Side-chain edits in a minibinder against a VOC domain protein

A methionine on one of the target's strands sits where a loop of the binder meets its surface, with an aliphatic patch nearby and arginines further out. The target is a VOC domain-containing protein from Actinomycetes, possibly a single domain of it, and the binder has 93 residues.

Target sequence: MKPAPRVNHIGIVVADMDSAVAFFENVLGIEVPQVIDLGPAVGRVAMAPCGPVEIELIDYADPARRAKHLGNEQARIEHVAFDVEDAESSYEQLESAGVGFAGPLKTRPDCTTFFTDPATSHGLMFQFREPH

Starting binder: MSEEELEKAKARIFILRDKDGKEVFRLEIFEEDGDIVLYVKLAFQSQGIEMTANPDYTLLERHKSADEIRKSAKESLEKKYGGELKEEVKLEL

In silico complex, binder last:
């Protein structure tokens, strides 16, 4: 892909937000400025600035959704998100290389974005985003 | 805000501002492909976090659920700020 993408954030699903935050702060020395409680219909989320990269922590409230994402694991890196100059161009380049997608190119409030299908991107989910 | 406007809206946008009017938090709630999607952003983030609501929610109940989610988020953030944040609710039609 040209130009090469830059990492923006890493998305991590966790089984227990409090213990994950404690590990990041007390062991890794990475401050987690705010945990946001979105209530029992959704869960808790947190964002930790870590130099040029952000760490995104997601704790689903529903046990069935948590088990679907994690099984019995304590945490899982769900995706790596890249910044690109032109999301549509990146989408087309990846498609021509045989990469499939988890849904279409999407417009979000602050970016145009898409996710790859892990089955076609070496077992990994990648997000690509064009900041607005 | 009329019930008709709520039914026509493509998104509900919830903003929290500090005493100086600075946006510190934004939550956008919309429907996409039958899911209720939440786009959650703190001011320091370069982009929002995308989540979906539990699949038990229907469009008919979305106004109540959105209000409950908004209230929970506000309470969570006000603990850190040590005081009341100013809220603004918008509709995207």
């Amino acid at each position: 892909m040209k130009p090469a993408p830059r990492v923006n954030h890493i998305g991590i699903v966790v089984a227990d937000m409090d213990s994950a935050v404690a590990f990041f702060e007390n062991v890794l020395g990475i401050e987690v400025p705010q945990v946001i409680d979105l209530g029992p219909a959704v869960g808790r989320v947190a964002m930790a600035p870590c130099g040029p990269v952000e760490i995104e922590l997601i704790d689903y409230a529903d046990p069935a959704r948590r088990a679907k994402h994690l099984g019995n694991e304590q945490a899982r890196i769900e995706h790596v998100a890249f910044d690109v100059e032109d999301a549509e161009s990146s989408y087309e380049q990846l498609e021509s290389a045989g990469v499939g997608f988890a849904g279409p190119l999407k417009t979000r409030p602050d970016c145009t974005t898409f996710f790859t299908d892990p089955a076609t991107s070496h077992g990994l989910m990648f997000q690509f985003r064009e900041p607005h | 805000m009329s019930e008709e406007e709520l039914e026509k809206a493509k998104a509900r946008i919830f903003i929290l501002r500090d005493k100086d009017g600075k946006e510190v938090f934004r939550l956008e709630i919309f429907e996409e492909d039958g899911d209720i999607v939440l786009y959650v952003k703190l001011a320091f983030q370069s982009q929002g976090i995308e989540m979906t609501a539990n699949p038990d929610y229907t469009l008919l109940e979305r106004h109540k659920s959105a209000d409950e989610i908004r209230k929970s988020a506000k309470e969570s953030l006000e603990k850190k700020y040590g005081g009341e944040l100013k809220e603004e609710v918008k509709l995207e039609l």

Every structure and outcome here is a computed prediction, unsupported by any affinity measurement. Each mutant is made from and compared with the template, the best design so far. Edited residues always belong to the binder.

(1) Ile69Asn replaces a residue of the second helix that rests on target Leu38 and Val42. The edit is expected to reduce affinity sharply. No reliable binding arrangement emerges, probably because a polar amide makes a poor cover for two aliphatic side chains.

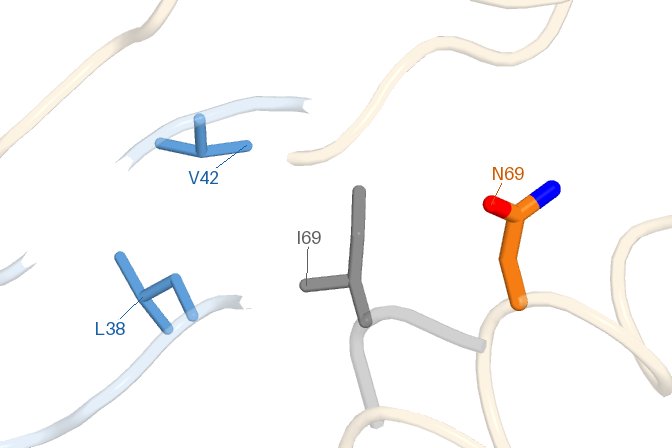
Ile69Asn overlaid on the template's pose near target Leu38 and Val42, with the old side chain gray, the new one orange and target residues blue. In every panel, a dashed line is a polar contact in that particular model; only those that persist from model to model count as bonds in the text.

(2) Ser72Arg, on the same helix, removes a hydroxyl that hydrogen-bonds to the backbone of target Asp37 and Gly39. Affinity is expected to fall. The binder's placement becomes uncertain; arginine may be hard to accommodate so close to the target's main chain.

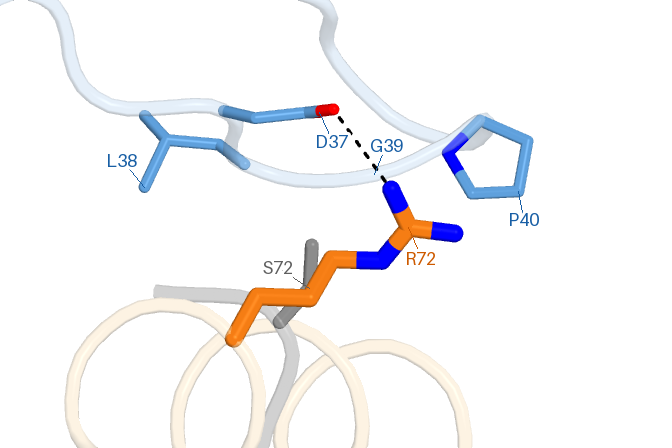
Ser72Arg beside target Asp37, Leu38 and Gly39.

(3) Glu50Arg reverses a charge on the fourth strand that pairs with target Arg108. This is expected to reduce affinity. The new arginine lies against target Phe115, and binder Glu32 also loses its salt bridge to Arg108, suggesting that added positive charge unsettles this basic region.

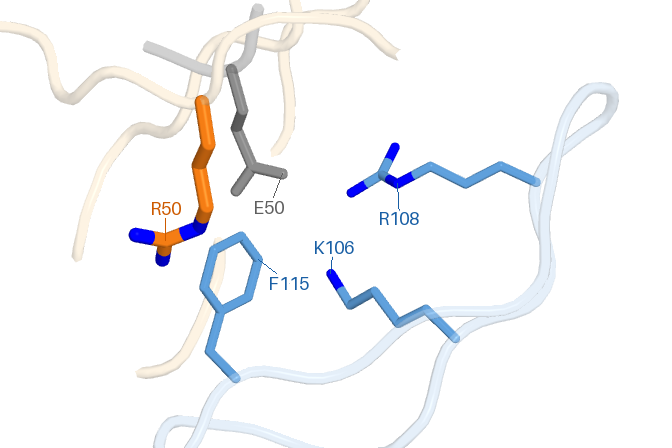
Glu50Arg with target Lys106, Arg108 and Phe115.

(4) Ala53Asp alters a loop residue that only grazes target Ala41, Val42 and Arg65. Little change in affinity is expected. The aspartate forms salt bridges with target Arg65 and Lys68, but binder Lys41 loses its own to target Asp110, so gains and losses may cancel. The template stays.

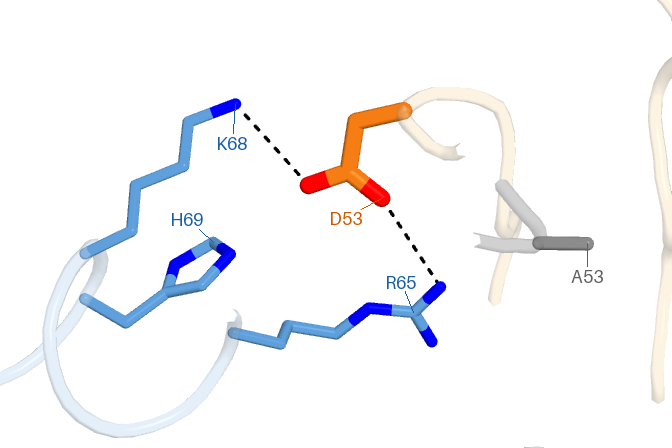
Ala53Asp near target Arg65 and Lys68, with the old binder overlaid on the new pose.

(5) Asn54Gln/Leu77Arg changes a loop residue brushing target Ala41, Asp62 and Arg65, and a helix residue lying on target Gln34. A large reduction in affinity is expected. The complex cannot be modelled with confidence. Replacing a packed leucine with a charge is a plausible cause, but neither edit is tested alone.

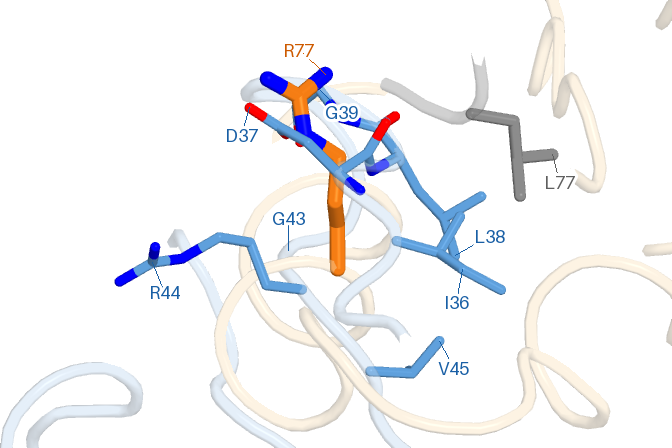
Leu77Arg overlaid on the template's pose near target Ile36, Asp37 and Leu38.

(6) Tyr57Ile/Ala73Gly replaces a loop tyrosine in faint contact with target Ala41 and a helix alanine whose backbone hydrogen-bonds to that of target Asp37. The pair is expected to reduce affinity greatly. No dependable pose results. Glycine may loosen the helix, or the tyrosine may support the fold.

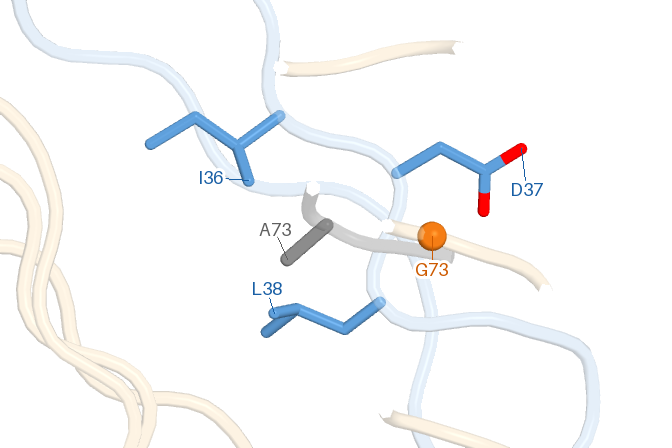
Ala73Gly overlaid on the template's pose near target Ile36, Asp37 and Leu38.

(7) Phe25Arg exchanges a ring on the second strand that leans on target Ile36. Much lower affinity is expected, and the binder finds no convincing position. A charged group presumably suits neither the isoleucine nor the binder's own packing.

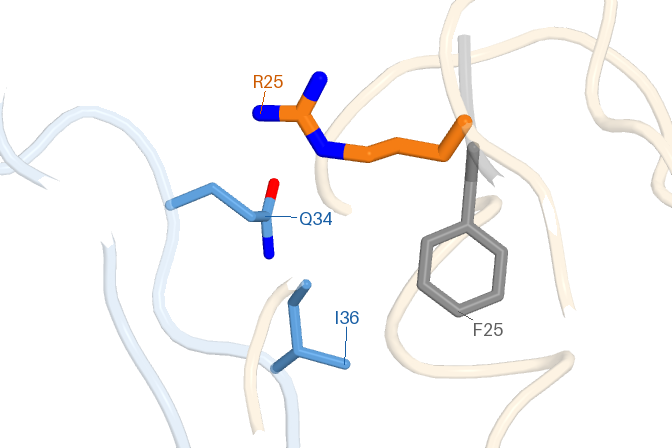
Phe25Arg overlaid on the template's pose near target Gln34 and Ile36.

(8) Lys41Phe/Phe44Val removes a third-strand lysine paired with target Asp110 and shrinks a loop residue covering target Pro33, Met47 and Pro49. Affinity is expected to hold steady, so neither edit is kept. Phe41 settles on target Pro109 and Asp110, while Val44 retains the prolines but not Met47. The new packing may offset what is lost.

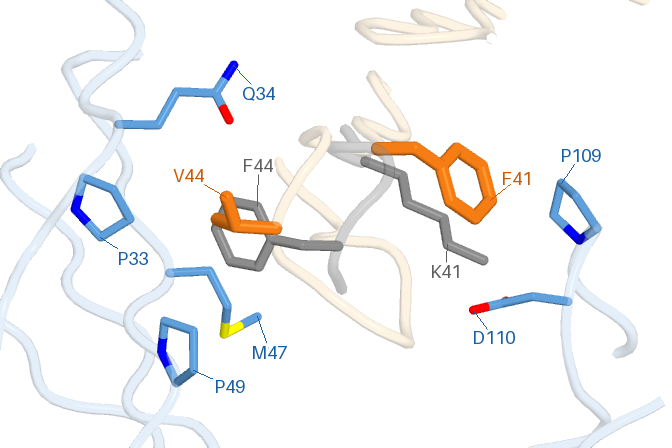
Lys41Phe/Phe44Val with target Pro33, Met47, Pro49, Pro109 and Asp110.

(9) Leu42Pro/Gln45Glu alters a strand residue touching target Gln34 and Ile36 and a loop residue touching target Met47. No appreciable change in affinity is expected, and the template stands. Pro42 keeps Ile36, whereas Glu45 has no lasting partner. The binder adopts a different pose, so the result says little about tolerance in the original one.

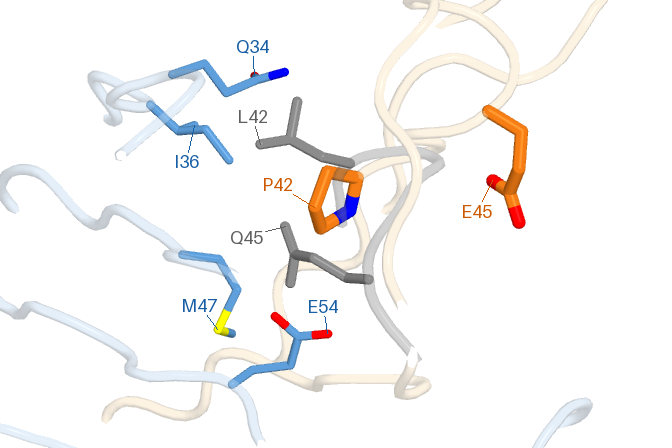
Leu42Pro/Gln45Glu with target Gln34, Ile36 and Met47.

(10) Gln47Ser shortens a loop residue that hydrogen-bonds to target His9 and lies against both it and target Arg129. The edit is expected to enhance affinity greatly, and this mutant becomes the template. The serine makes only glancing contacts, but binder Val40 now reaches target Ile36, and binder Ile49 reaches target Ala46. A smaller residue may relieve crowding and let the neighbouring strands seat better.

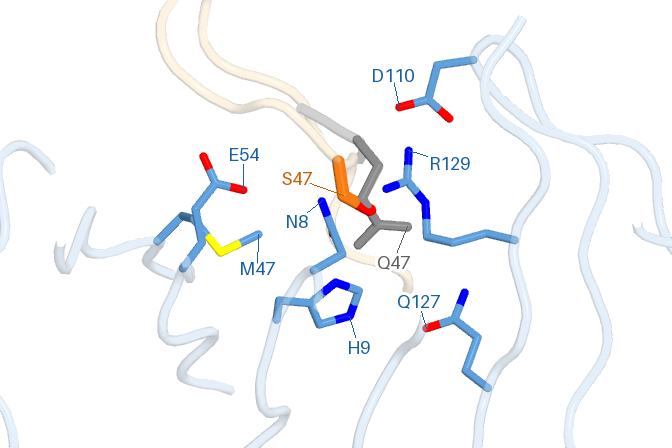
Gln47Ser with target Asn8, His9, Glu54 and Arg129.

(11) Gln45Met replaces the loop glutamine resting on target Met47. A drop in affinity is expected. The methionine spreads over target Met47, Ala48, Pro49 and Glu54, yet binder Phe44 leaves Met47 and binder Val40 leaves target Ile36. The broader contact seems to come at the expense of existing packing.

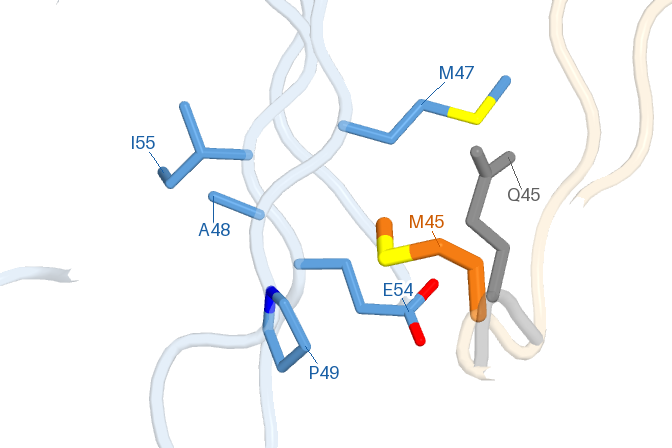
Gln45Met with target Met47, Ala48, Pro49 and Glu54.

(12) Met51Gln/Ala53Val changes a fourth-strand residue nestled among target Val42, Val45, Ile58 and Tyr60, and an alanine skimming target Val42 and Arg65. Together they are expected to reduce affinity steeply. The pose shifts: Gln51 turns to hydrogen-bond with the backbone of target Ala41, and Val53 holds no steady contact. Vacating the hydrophobic pocket is the likelier cause, though the edits are not separated.

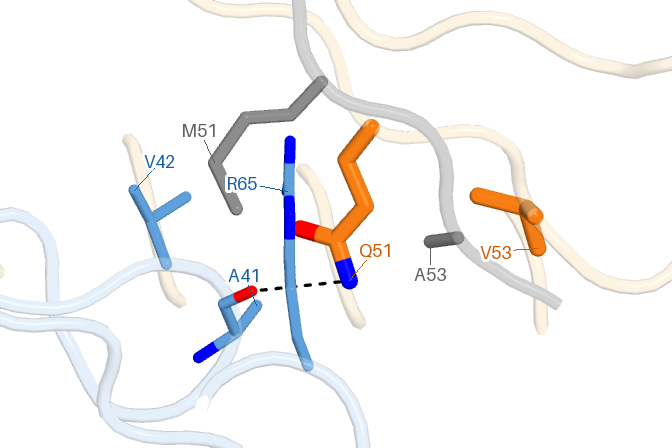
Met51Gln/Ala53Val near target Ala41, Val42 and Arg65, with the old binder overlaid on the new pose.

(13) Ser72Gln/Ala73Met enlarges adjacent helix residues. The serine hydrogen-bonds to target Asp37 and Gly39 and touches target Leu38; the alanine shares a backbone hydrogen bond with Asp37. The pair is expected to enhance affinity and is carried into the template. Gln72 scarcely meets Asp37, while Met73 lies across target Gln34 and Ile36. Nonpolar packing may outweigh the lost hydrogen bonds, but the credit belongs to the edits jointly.

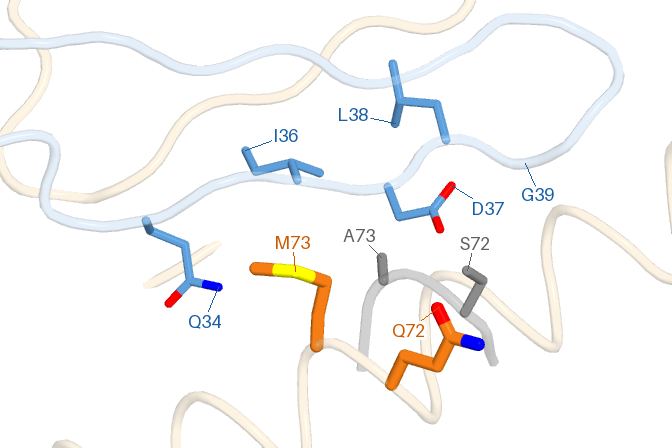
Ser72Gln/Ala73Met with target Gln34, Ile36 and Asp37.

(14) Glu32Gln neutralizes a second-strand residue that forms a salt bridge with target Arg108. Affinity is expected to decline substantially. The glutamine still hydrogen-bonds to Arg108 and has nearly the same shape, which points to the charge itself as what matters.

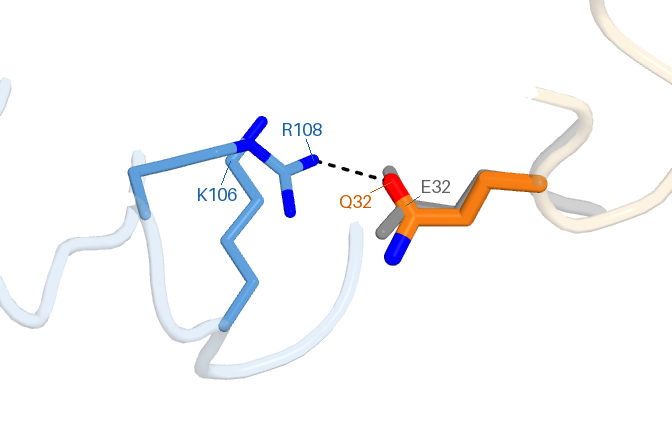
Glu32Gln with target Lys106 and Arg108.

(15) Ser46Pro replaces a loop serine that hydrogen-bonds to target Asn8 and Glu54 and, through its backbone, to Glu54 and Arg129. The edit is expected to reduce affinity. Proline merely rests on Glu54, probably because it has neither a hydroxyl nor a backbone NH to donate. Binder Ser47 picks up bonds to Asn8 and Glu54, but binder Phe44 slips off target Met47 and Pro49.

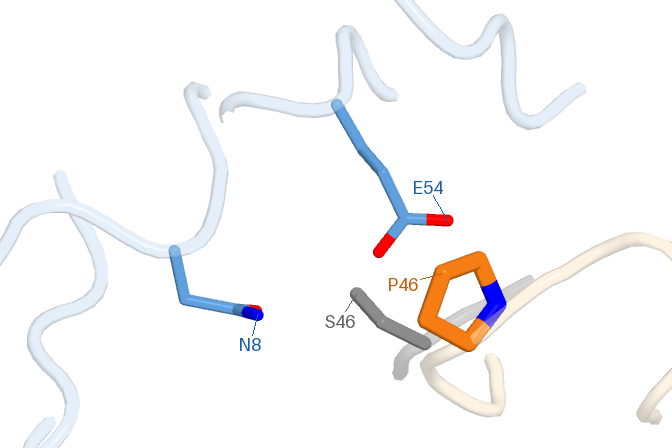
Ser46Pro with target Asn8 and Glu54.

(16) Lys80Arg swaps a helix residue that hydrogen-bonds to target Gln34 and the backbone of target Pro33. Affinity is expected to stay much the same, leaving the template as it is. Arginine keeps the backbone bond and trades Gln34 for packing on Pro33, so either long basic residue appears to serve.

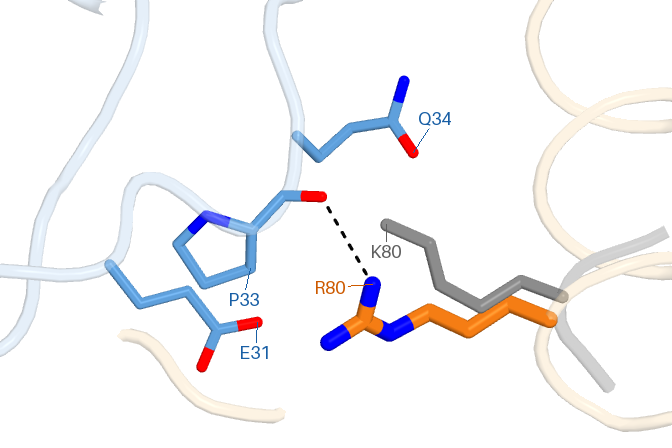
Lys80Arg with target Pro33 and Gln34.

(17) Phe30Tyr adds a hydroxyl to a second-strand ring lying against target Arg108. No real difference in affinity is expected, and phenylalanine stays. Tyrosine preserves the packing and adds a hydrogen bond to Arg108, which may be worth little more than the bond to water it replaces.

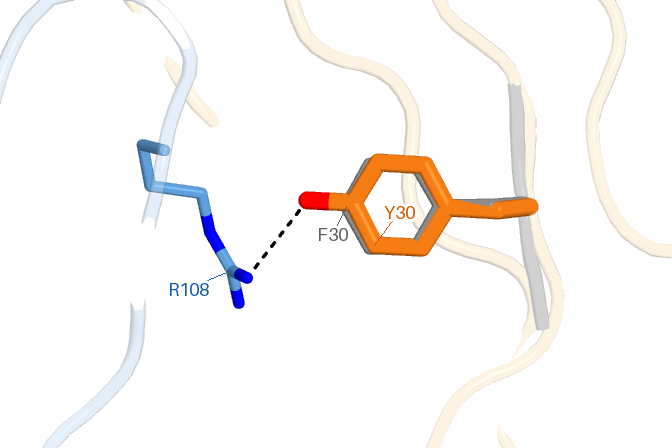
Phe30Tyr with target Arg108.

(18) Lys41Met removes the charge from a residue that, in this template, lies against target Asp110 without a salt bridge. A severe reduction in affinity is expected. Methionine keeps that contact, while binder Ser47 loses its backbone bond to target Glu54 and binder Lys80 its bond to target Gln34. The contacts do not explain so large an effect, and charge is not a sufficient answer, since mutant 8 tolerates phenylalanine here in another background.

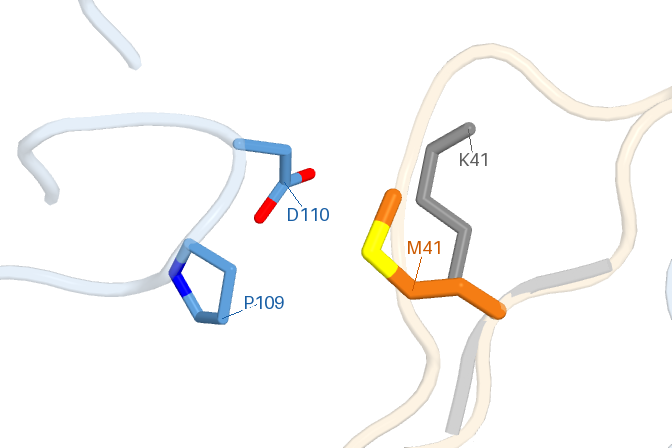
Lys41Met with target Pro109 and Asp110.

(19) Leu38Arg replaces a third-strand residue of the binder that meets the target's own Leu38 and Val42. It is expected to reduce affinity heavily. No trustworthy complex is obtained, consistent with forcing a charge onto an aliphatic patch.

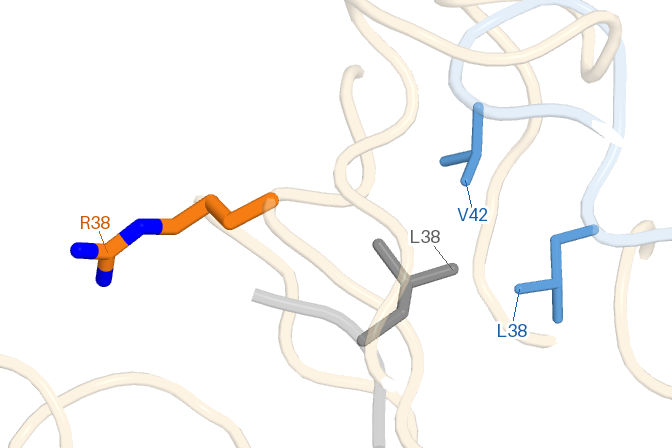
Leu38Arg overlaid on the template's pose near target Leu38 and Val42.

The best design overall is mutant 13, which carries Gln47Ser/Ser72Gln/Ala73Met. Its interface is predicted with confidence, and its expected affinity is far above that of the starting binder.

Final binder: MSEEELEKAKARIFILRDKDGKEVFRLEIFEEDGDIVLYVKLAFQSSGIEMTANPDYTLLERHKSADEIRKQMKESLEKKYGGELKEEVKLEL

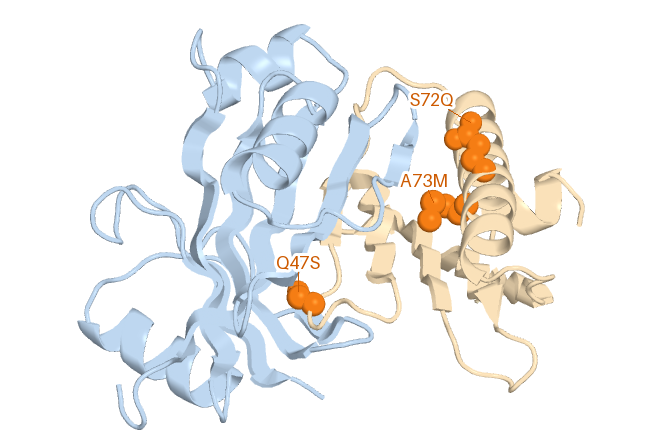
The final complex, with the target pale blue, the binder pale orange and side chains that differ from the start as orange spheres.

The predictions favor a binder that covers the target's aliphatic surface with nonpolar side chains: binder Leu38 and Ile69 over target Leu38, binder Met51 among target Val42, Val45, Ile58 and Tyr60, and binder Ile49 and Phe44 around target Met47. Binder Met73, supported only together with Gln72, extends this cover to target Ile36. Target Arg108 is best met by acids at binder positions 32 and 50, with either aromatic ring tested at 30. In the binder's loop, the predictions favor a hydrogen-bonding serine at 46, a small residue at 47 and glutamine over methionine at 45.

They disfavor polar or charged replacements for binder Phe25, Leu38 and Ile69, and probably Met51, along with arginine at 50 or 72, proline at 46 and methionine at 41. Extra salt bridges or hydrogen bonds, as at binder positions 53 and 30, bring no predicted gain on their own.